Scientist: A glutamate on a loop, between a threonine and a glycine, stands out at this site on a PepSY domain-containing protein from Roseimicrobium.

The target is: MIGTPWKSVFALVVAGLSLCSVAKAQELKLNECPPAVQSTIQSNGQGGTLTELKLVDRDGGTFYVAEIGLPENRDMKLYIAPDGTLVRSRKEIDFRETPAKVRSTVLSLMPAGSTVTDVDVDTTEGVTIYVVEFKVSEQLERKITMNAEGAVMSEHDKTRRSK

The starting nanobody, numbered sequentially along its chain, is: QVQLVESGGGLVQAGGSLRLSCAASERTDSDYTMGWFRQAPGKEREFVAAIGWNRGRTDYADSVKGRFTISRDNNKNTISLQMNSLKPEDTAVYYCAALDFPFPGGNARVFQHWGQGTQVTVSS

In silico complex, binder last:
């Protein structure tokens, strides 16, 4: 009589369970979105061309990011909840399209010879800010974030190394 | 891309204190509003506290006001949550979150960067 002993060893593997929350981005076509998301893109596209659409899945929830190409090589991003709610939008605009108080603040902070290089309007949950970048020198750019009343909320300098 | 790492969770008796920390990646060229959310088993993730960029404006959920204090260190890459007078109902996984927008309120869906979370357990 021959028994074939085999051992089942249950090693307790205490894996350090770090719930690693990694955002996943998946490129989509417009018709692959919920109808409510499609409607939001179409109604907020401002006559531009949809250039990219991503589904982002993360711990704060799932949302869609639509990139819209606008005239003069400008862009806009729409951040849309699955129910079609527009959560955030960010659009590149001309400096003259900012509120007069924003322009006044920027001009008061620009050194002579500075050039405005980028202007964004960013609206999140009904709150709007303006982000203005200007080139102070070949090695120095400045970014100013303001509310619609021109109150400065932050100021950053960026130094160019490879120039 | 900012990366967030929480620390300081653990087991504590009711009435005790813990201090959580969250470190953001050192390569940020933007200001971030940072905050804490928590999620107990079987519940939705809820807002705890946030601290805005540049002047340090703070906001708290009603359930933690007067007991919890959010702060940001001098280099602005690290936030802390001092949790005093802890209760069993504070038991949850605590998540650090960040958003490159000032004054987001407590809506989790607007926060774009999240940490892995740290467990806080408050025993009676």
């Amino acid at each position: 009589m021959i028994g074939t002993p085999w051992k089942s060893v249950f090693a307790l593997v205490v894996a350090g369970l770090s719930l690693c929350s990694v955002a996943k981005a998946q490129e989509l076509k417009l018709n692959e979105c919920p109808p409510a998301v499609q409607s939001t893109i179409q109604s907020n596209g401002q006559g531009g061309t949809l250039t990219e659409l991503k589904l982002v899945d993360r711990d704060g929830g799932t949302f869609y990011v639509a990139e819209i190409g606008l005239p003069e090589n400008r862009d806009m991003k729409l951040y849309i909840a699955p129910d079609g709610t527009l959560v955030r939008s960010r659009k590149e605009i001309d400096f003259r399209e900012t509120p007069a108080k924003v322009r006044s603040t920027v001009l008061s902070l620009m050194p002579a010879g500075s050039t405005v290089t980028d202007v964004d309007v960013d609206t999140t949950e009904g709150v709007t800010i303006y982000v203005v970048e200007f080139k102070v020198s070949e090695q120095l750019e400045r970014k100013i974030t303001m509310n619609a009343e021109g109150a400065v909320m932050s100021e950053h300098d960026k130094t160019r190394r490879s120039k | 891309q900012v990366q967030l790492v929480e620390s300081g969770g653990g087991l504590v008796q009711a009435g005790g204190s813990l201090r959580l920390s969250c470190a953001a990646s050192e390569r940020t060229d933007s200001d971030y509003t940072m905050g804490w959310f928590r999620q107990a088993p079987g519940k939705e993730r809820e807002f705890v506290a946030a601290i805005g960029w540049n002047r340090g404006r703070t906001d708290y959920a009603d359930s933690v006001k007067g007991r919890f204090t959010i702060s940001r260190d001098n280099n602005k890459n690290t936030i802390s949550l001092q949790m005093n007078s802890l209760k069993p109902e504070d038991t949850a996984v605590y998540y650090c979150a960040a958003l490159d927008f000032p004054f987001p309120g407590g809506n989790a869906r607007v926060f774009q960067h999240w940490g892995q979370g740290t467990q806080v357990t408050v025993s009676s």

Colleague: That is the target's E125, beside strands bearing V87, V127, I129 and M153. The nanobody meets this surface mainly through its CDR3 loop. All structures and binding effects here are computed, not measured, and may be mistaken.

Scientist: In CDR3, F101 rests against the target's D122, T124, V127 and I129. Would F101→Q make the complex more or less stable?

Colleague: Far less stable, by prediction, with no reliable pose. A polar amide probably covers that partly hydrophobic patch poorly.

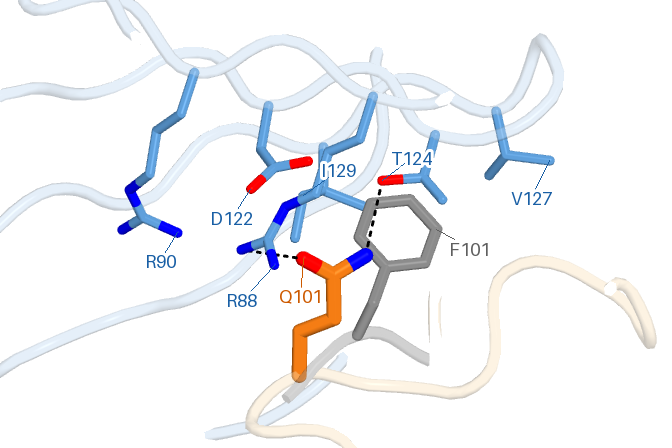
F101→Q near target D122, T124, V127 and I129, with the old side chain gray, the new orange and target residues blue. Here and below, any dashes link polar atoms that lie close in one sampled model; the discussion ignores those that don't recur across predictions.

Scientist: CDR3's F103 has no consistent target contact. Is the F103→K candidate tighter or looser?

Colleague: Looser in the prediction, and its placement is uncertain. Contacts don't explain this, though a charge may be unwelcome near the target's M153.

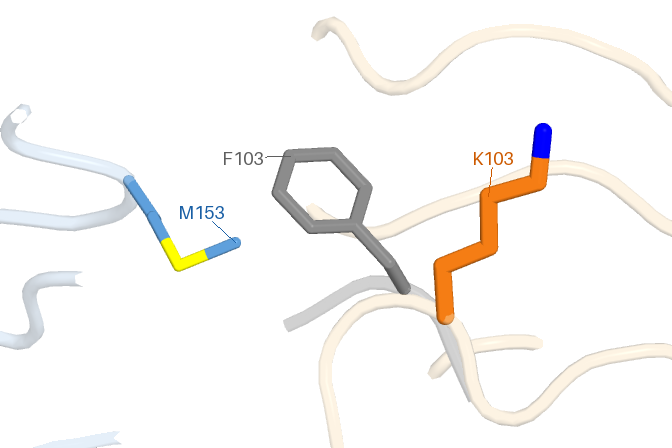
F103→K near target M153.

Scientist: Back to the F101 ring and its patch. Is binding better after F101→L?

Colleague: It's predicted to be much worse, with no dependable pose. Since leucine is hydrophobic too, the ring's size and flatness probably matter. We keep the starting design.

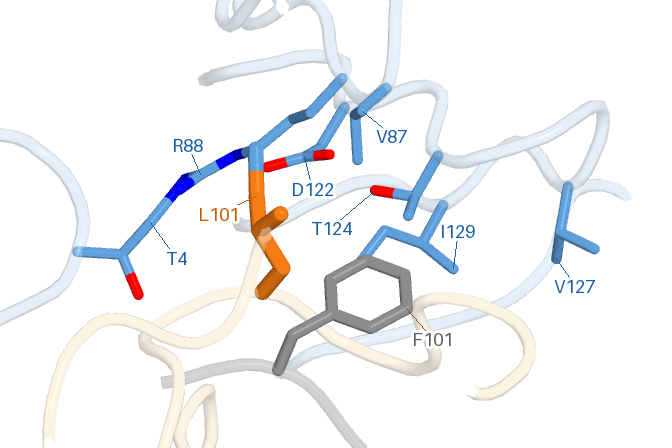
F101→L near target D122, T124, V127 and I129.

Scientist: In CDR3, G105 has no steady partner, while R109 forms a salt bridge with target E125 and a backbone hydrogen bond to R58. What do G105→A and R109→V together do to stability?

Colleague: Predicted stability rises, making this the working design. The pose shifts: A105 meets target E125, and V109 trades the salt bridge for packing on F63, keeping its backbone bond. The binder's F103 reaches target V127, and its G106 backbone bonds to E125, although Q112 loses target R88. Better nonpolar packing may explain the gain, but neither swap can be credited alone.

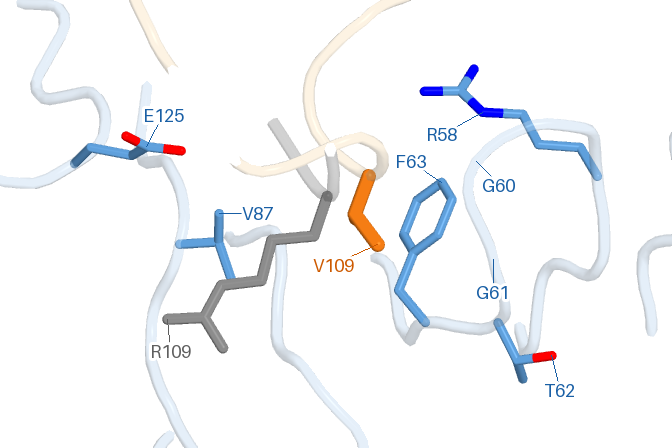
R109→V near target R58, F63 and E125.

Scientist: CDR3's N107 now bonds to target E125 through its backbone. Tighter or looser with N107→F?

Colleague: Far looser, as modelled, with no convincing pose. A bulky ring may not fit this stretch of loop.

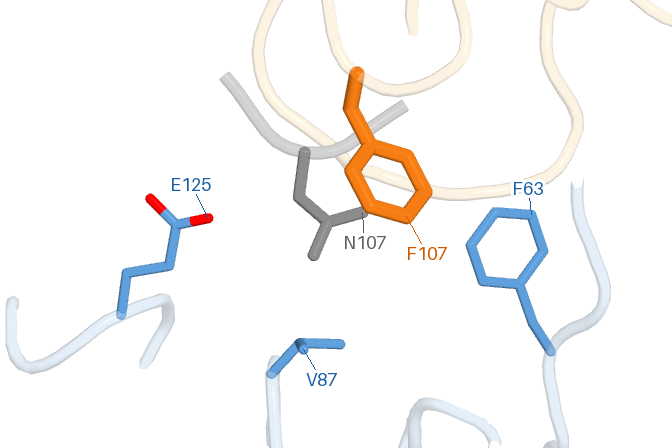
N107→F near target F63, V87 and E125.

Scientist: Its neighbor G106 also makes a backbone bond to target E125. Does G106→R improve binding?

Colleague: Yes, by prediction, and it joins the working design. That bond persists; framework W114 gains one to target D59, while CDR1's D31 loses one to S154. Positive charge may suit the nearby glutamate, though no salt bridge appears.

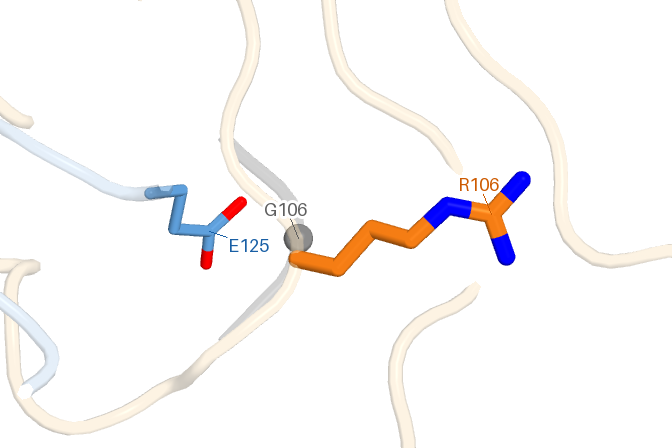
G106→R near target E125.

Scientist: The binder's A105 leans on target E125. Is the complex more stable with A105→S?

Colleague: Less stable, computationally. Serine hydrogen-bonds to E125, but the binder's R106 and N107 lose their backbone bonds to it, and N107 leaves target V87. The new bond seems to come at the expense of the loop's fit.

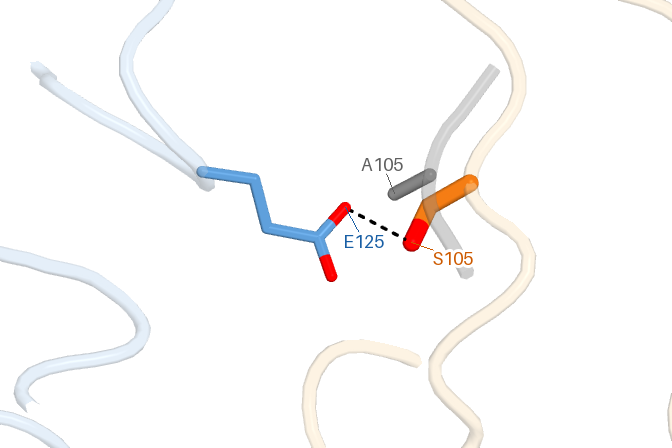
A105→S near target E125.

Scientist: The binder's N107 touches target V87 and bonds to E125, and CDR3's F111 makes a backbone bond to R58. How does N107→R with F111→I compare?

Colleague: It's predicted to be looser. Those contacts survive, and R107 even adds packing on target E125, so contacts don't explain the loss. Either swap could be responsible.

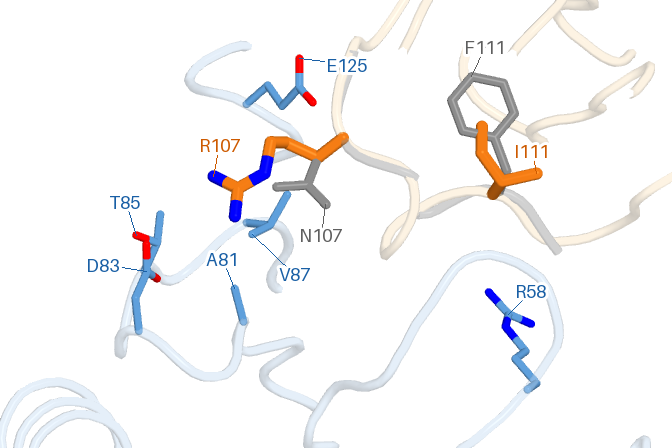
N107→R and F111→I near target R58, V87 and E125.

Scientist: CDR3's V110 sits against target V87 and T124. Is binding better after V110→L?

Colleague: Better in the prediction, so we carry it forward. Leucine also reaches target R88 and E125, probably filling the space more fully. The binder's V109 gains a backbone bond to target G60 and D100 one to R88, while F111 and W114 lose their hydrogen bonds.

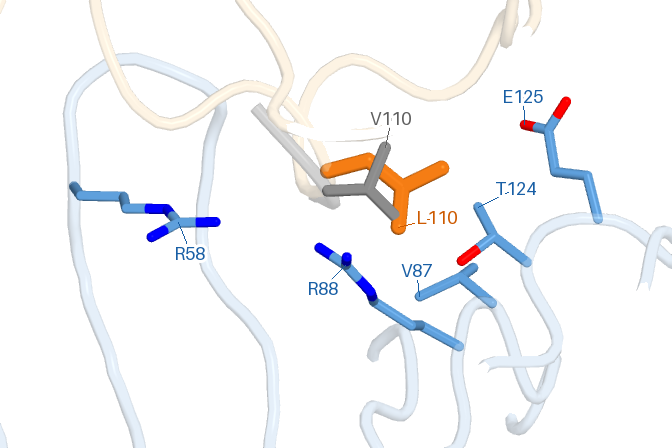
V110→L near target V87, R88, T124 and E125.

Scientist: In CDR1, D29 makes a backbone bond to target K143. Would D29→S change stability?

Colleague: Predicted stability is about equal, so D29 stays. That bond disappears, as does the one from the binder's T28 to target H156, suggesting both contribute little.

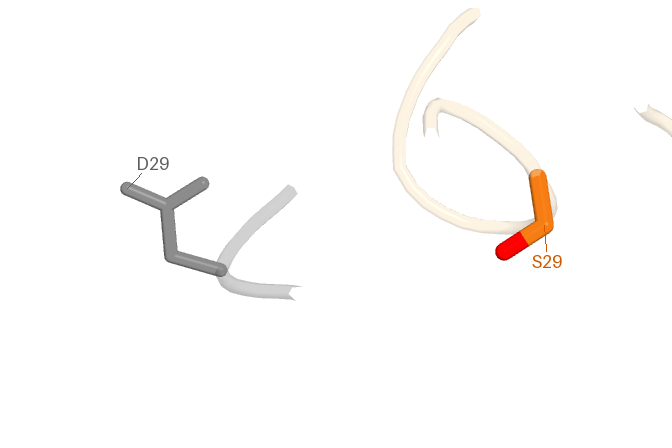
D29→S, with the old binder laid onto the new pose and no target residue close enough to draw.

Scientist: CDR3's D100 holds target R88 by a salt bridge and a backbone bond, while F111 only grazes R58. Tighter or looser with D100→L and F111→D?

Colleague: Much looser, as computed, with no trustworthy pose. Leucine cannot pair with the arginine's charge, a plausible cause, but the new aspartate could also contribute.

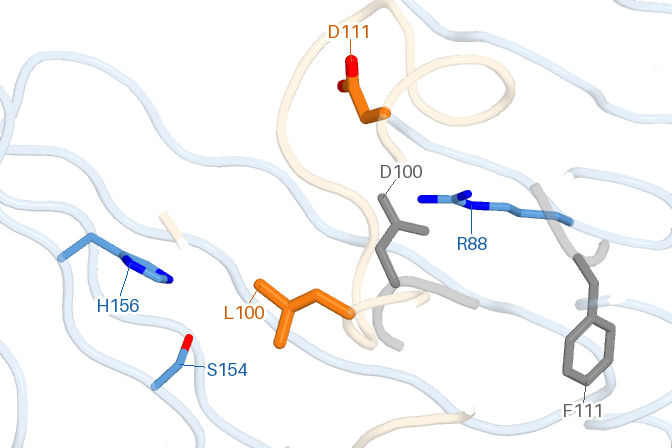
D100→L and F111→D near target R88, S154 and H156.

Scientist: Given that faint contact between F111 and target R58, does F111→Y help?

Colleague: Predicted binding is essentially unchanged, and we keep phenylalanine. Tyrosine also just brushes R58, so its hydroxyl apparently finds little to do.

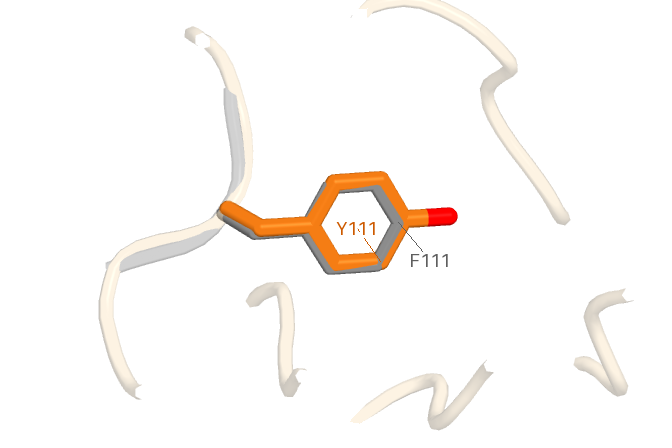
F111→Y, with no target residue close enough to draw.

Scientist: CDR1's T28 makes a backbone bond to target H156, and CDR3's A108 lies against G60. More or less stable with T28→S and A108→P?

Colleague: About equally stable in the prediction, so neither is kept. S28 scarcely reaches target H156, while proline preserves the G60 contact, suggesting the loop tolerates its rigidity.

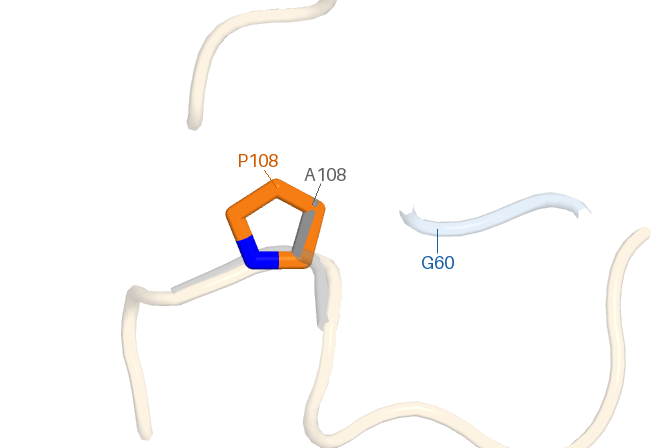
A108→P near target G60.

Scientist: The binder's R106 bonds to target E125 through its backbone. Is the R106→N candidate tighter or looser?

Colleague: Looser, by prediction, although that bond remains. Both glycine and asparagine trail arginine, suggesting its charge or length helps.

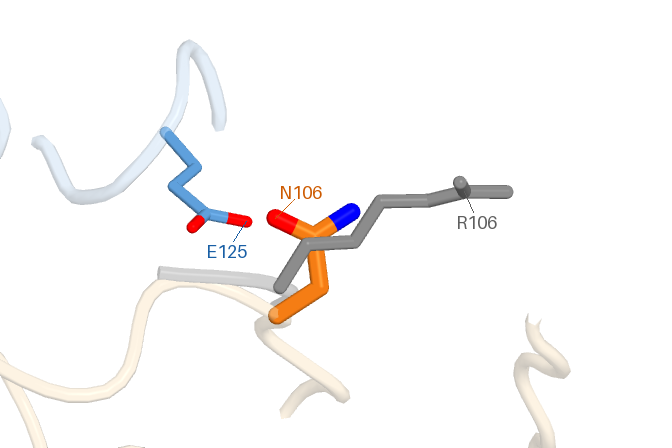
R106→N near target E125.

Scientist: The binder's F103 now contacts target V127 and M153. Is binding better after F103→L?

Colleague: It's expected to be about the same, so F103 stays. Leucine loses V127 but keeps M153. Considering lysine's earlier result, this position may need hydrophobicity more than a ring.

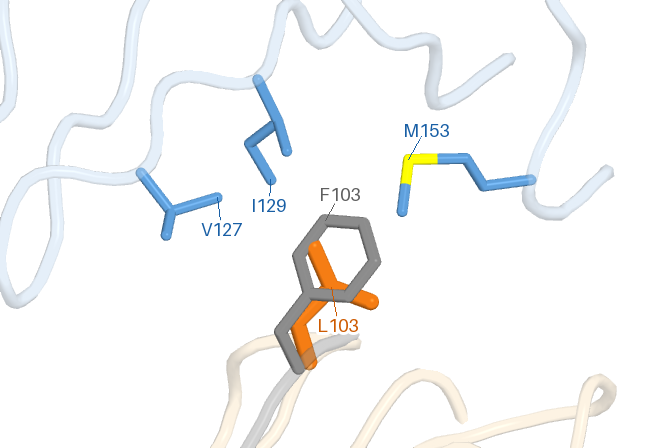
F103→L near target V127, I129 and M153.

Scientist: CDR2's W53 covers target M153 and S154, and F111 skims R58. What happens to stability with W53→H and F111→Y?

Colleague: Little changes in the prediction, and neither is adopted. H53 makes only glancing contact with target S154 and H156, and Y111 with R58. The binder's F103 gains target I129, perhaps compensating for the smaller ring.

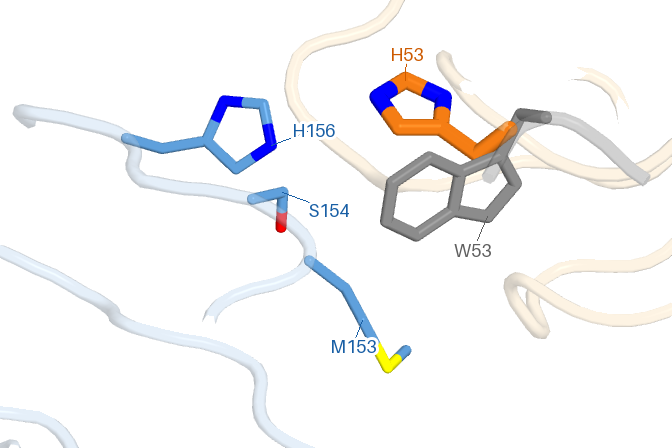
W53→H near target M153, S154 and H156.

Scientist: Which design comes out best overall?

Colleague: The one carrying G105→A, G106→R, R109→V and V110→L, predicted to bind far better than the start.

Its sequence is: QVQLVESGGGLVQAGGSLRLSCAASERTDSDYTMGWFRQAPGKEREFVAAIGWNRGRTDYADSVKGRFTISRDNNKNTISLQMNSLKPEDTAVYYCAALDFPFPARNAVLFQHWGQGTQVTVSS

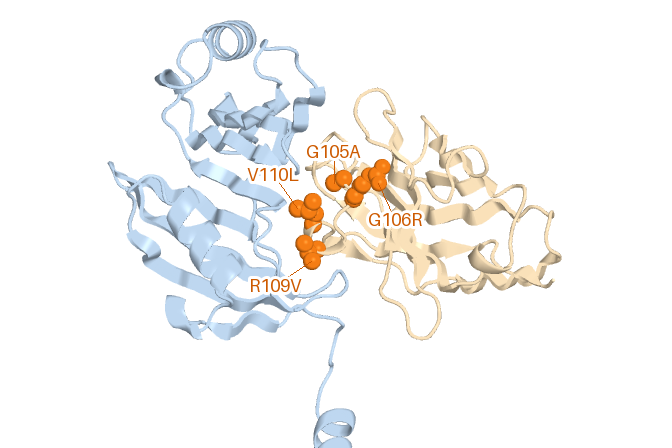
The final complex, with the target pale blue, the binder pale orange and side chains differing from the start as orange spheres.

Scientist: So what does this target want from a binder?

Colleague: The predictions favor a closely fitted CDR3: phenylalanine at 101 over target V127 and I129, a hydrophobic residue at 103 near M153, and leucine at 110 against V87 and T124. They favor alanine at 105 together with valine at 109, which meets target F63. Target E125 is held by backbone bonds from the binder's R106 and N107, and the binder's D100 is probably worth keeping opposite target R88.

The tested CDR1 and CDR2 positions look more forgiving. The predictions discourage losing the ring at 101, lysine at 103, serine at 105, asparagine at 106 and a bulky aromatic at 107.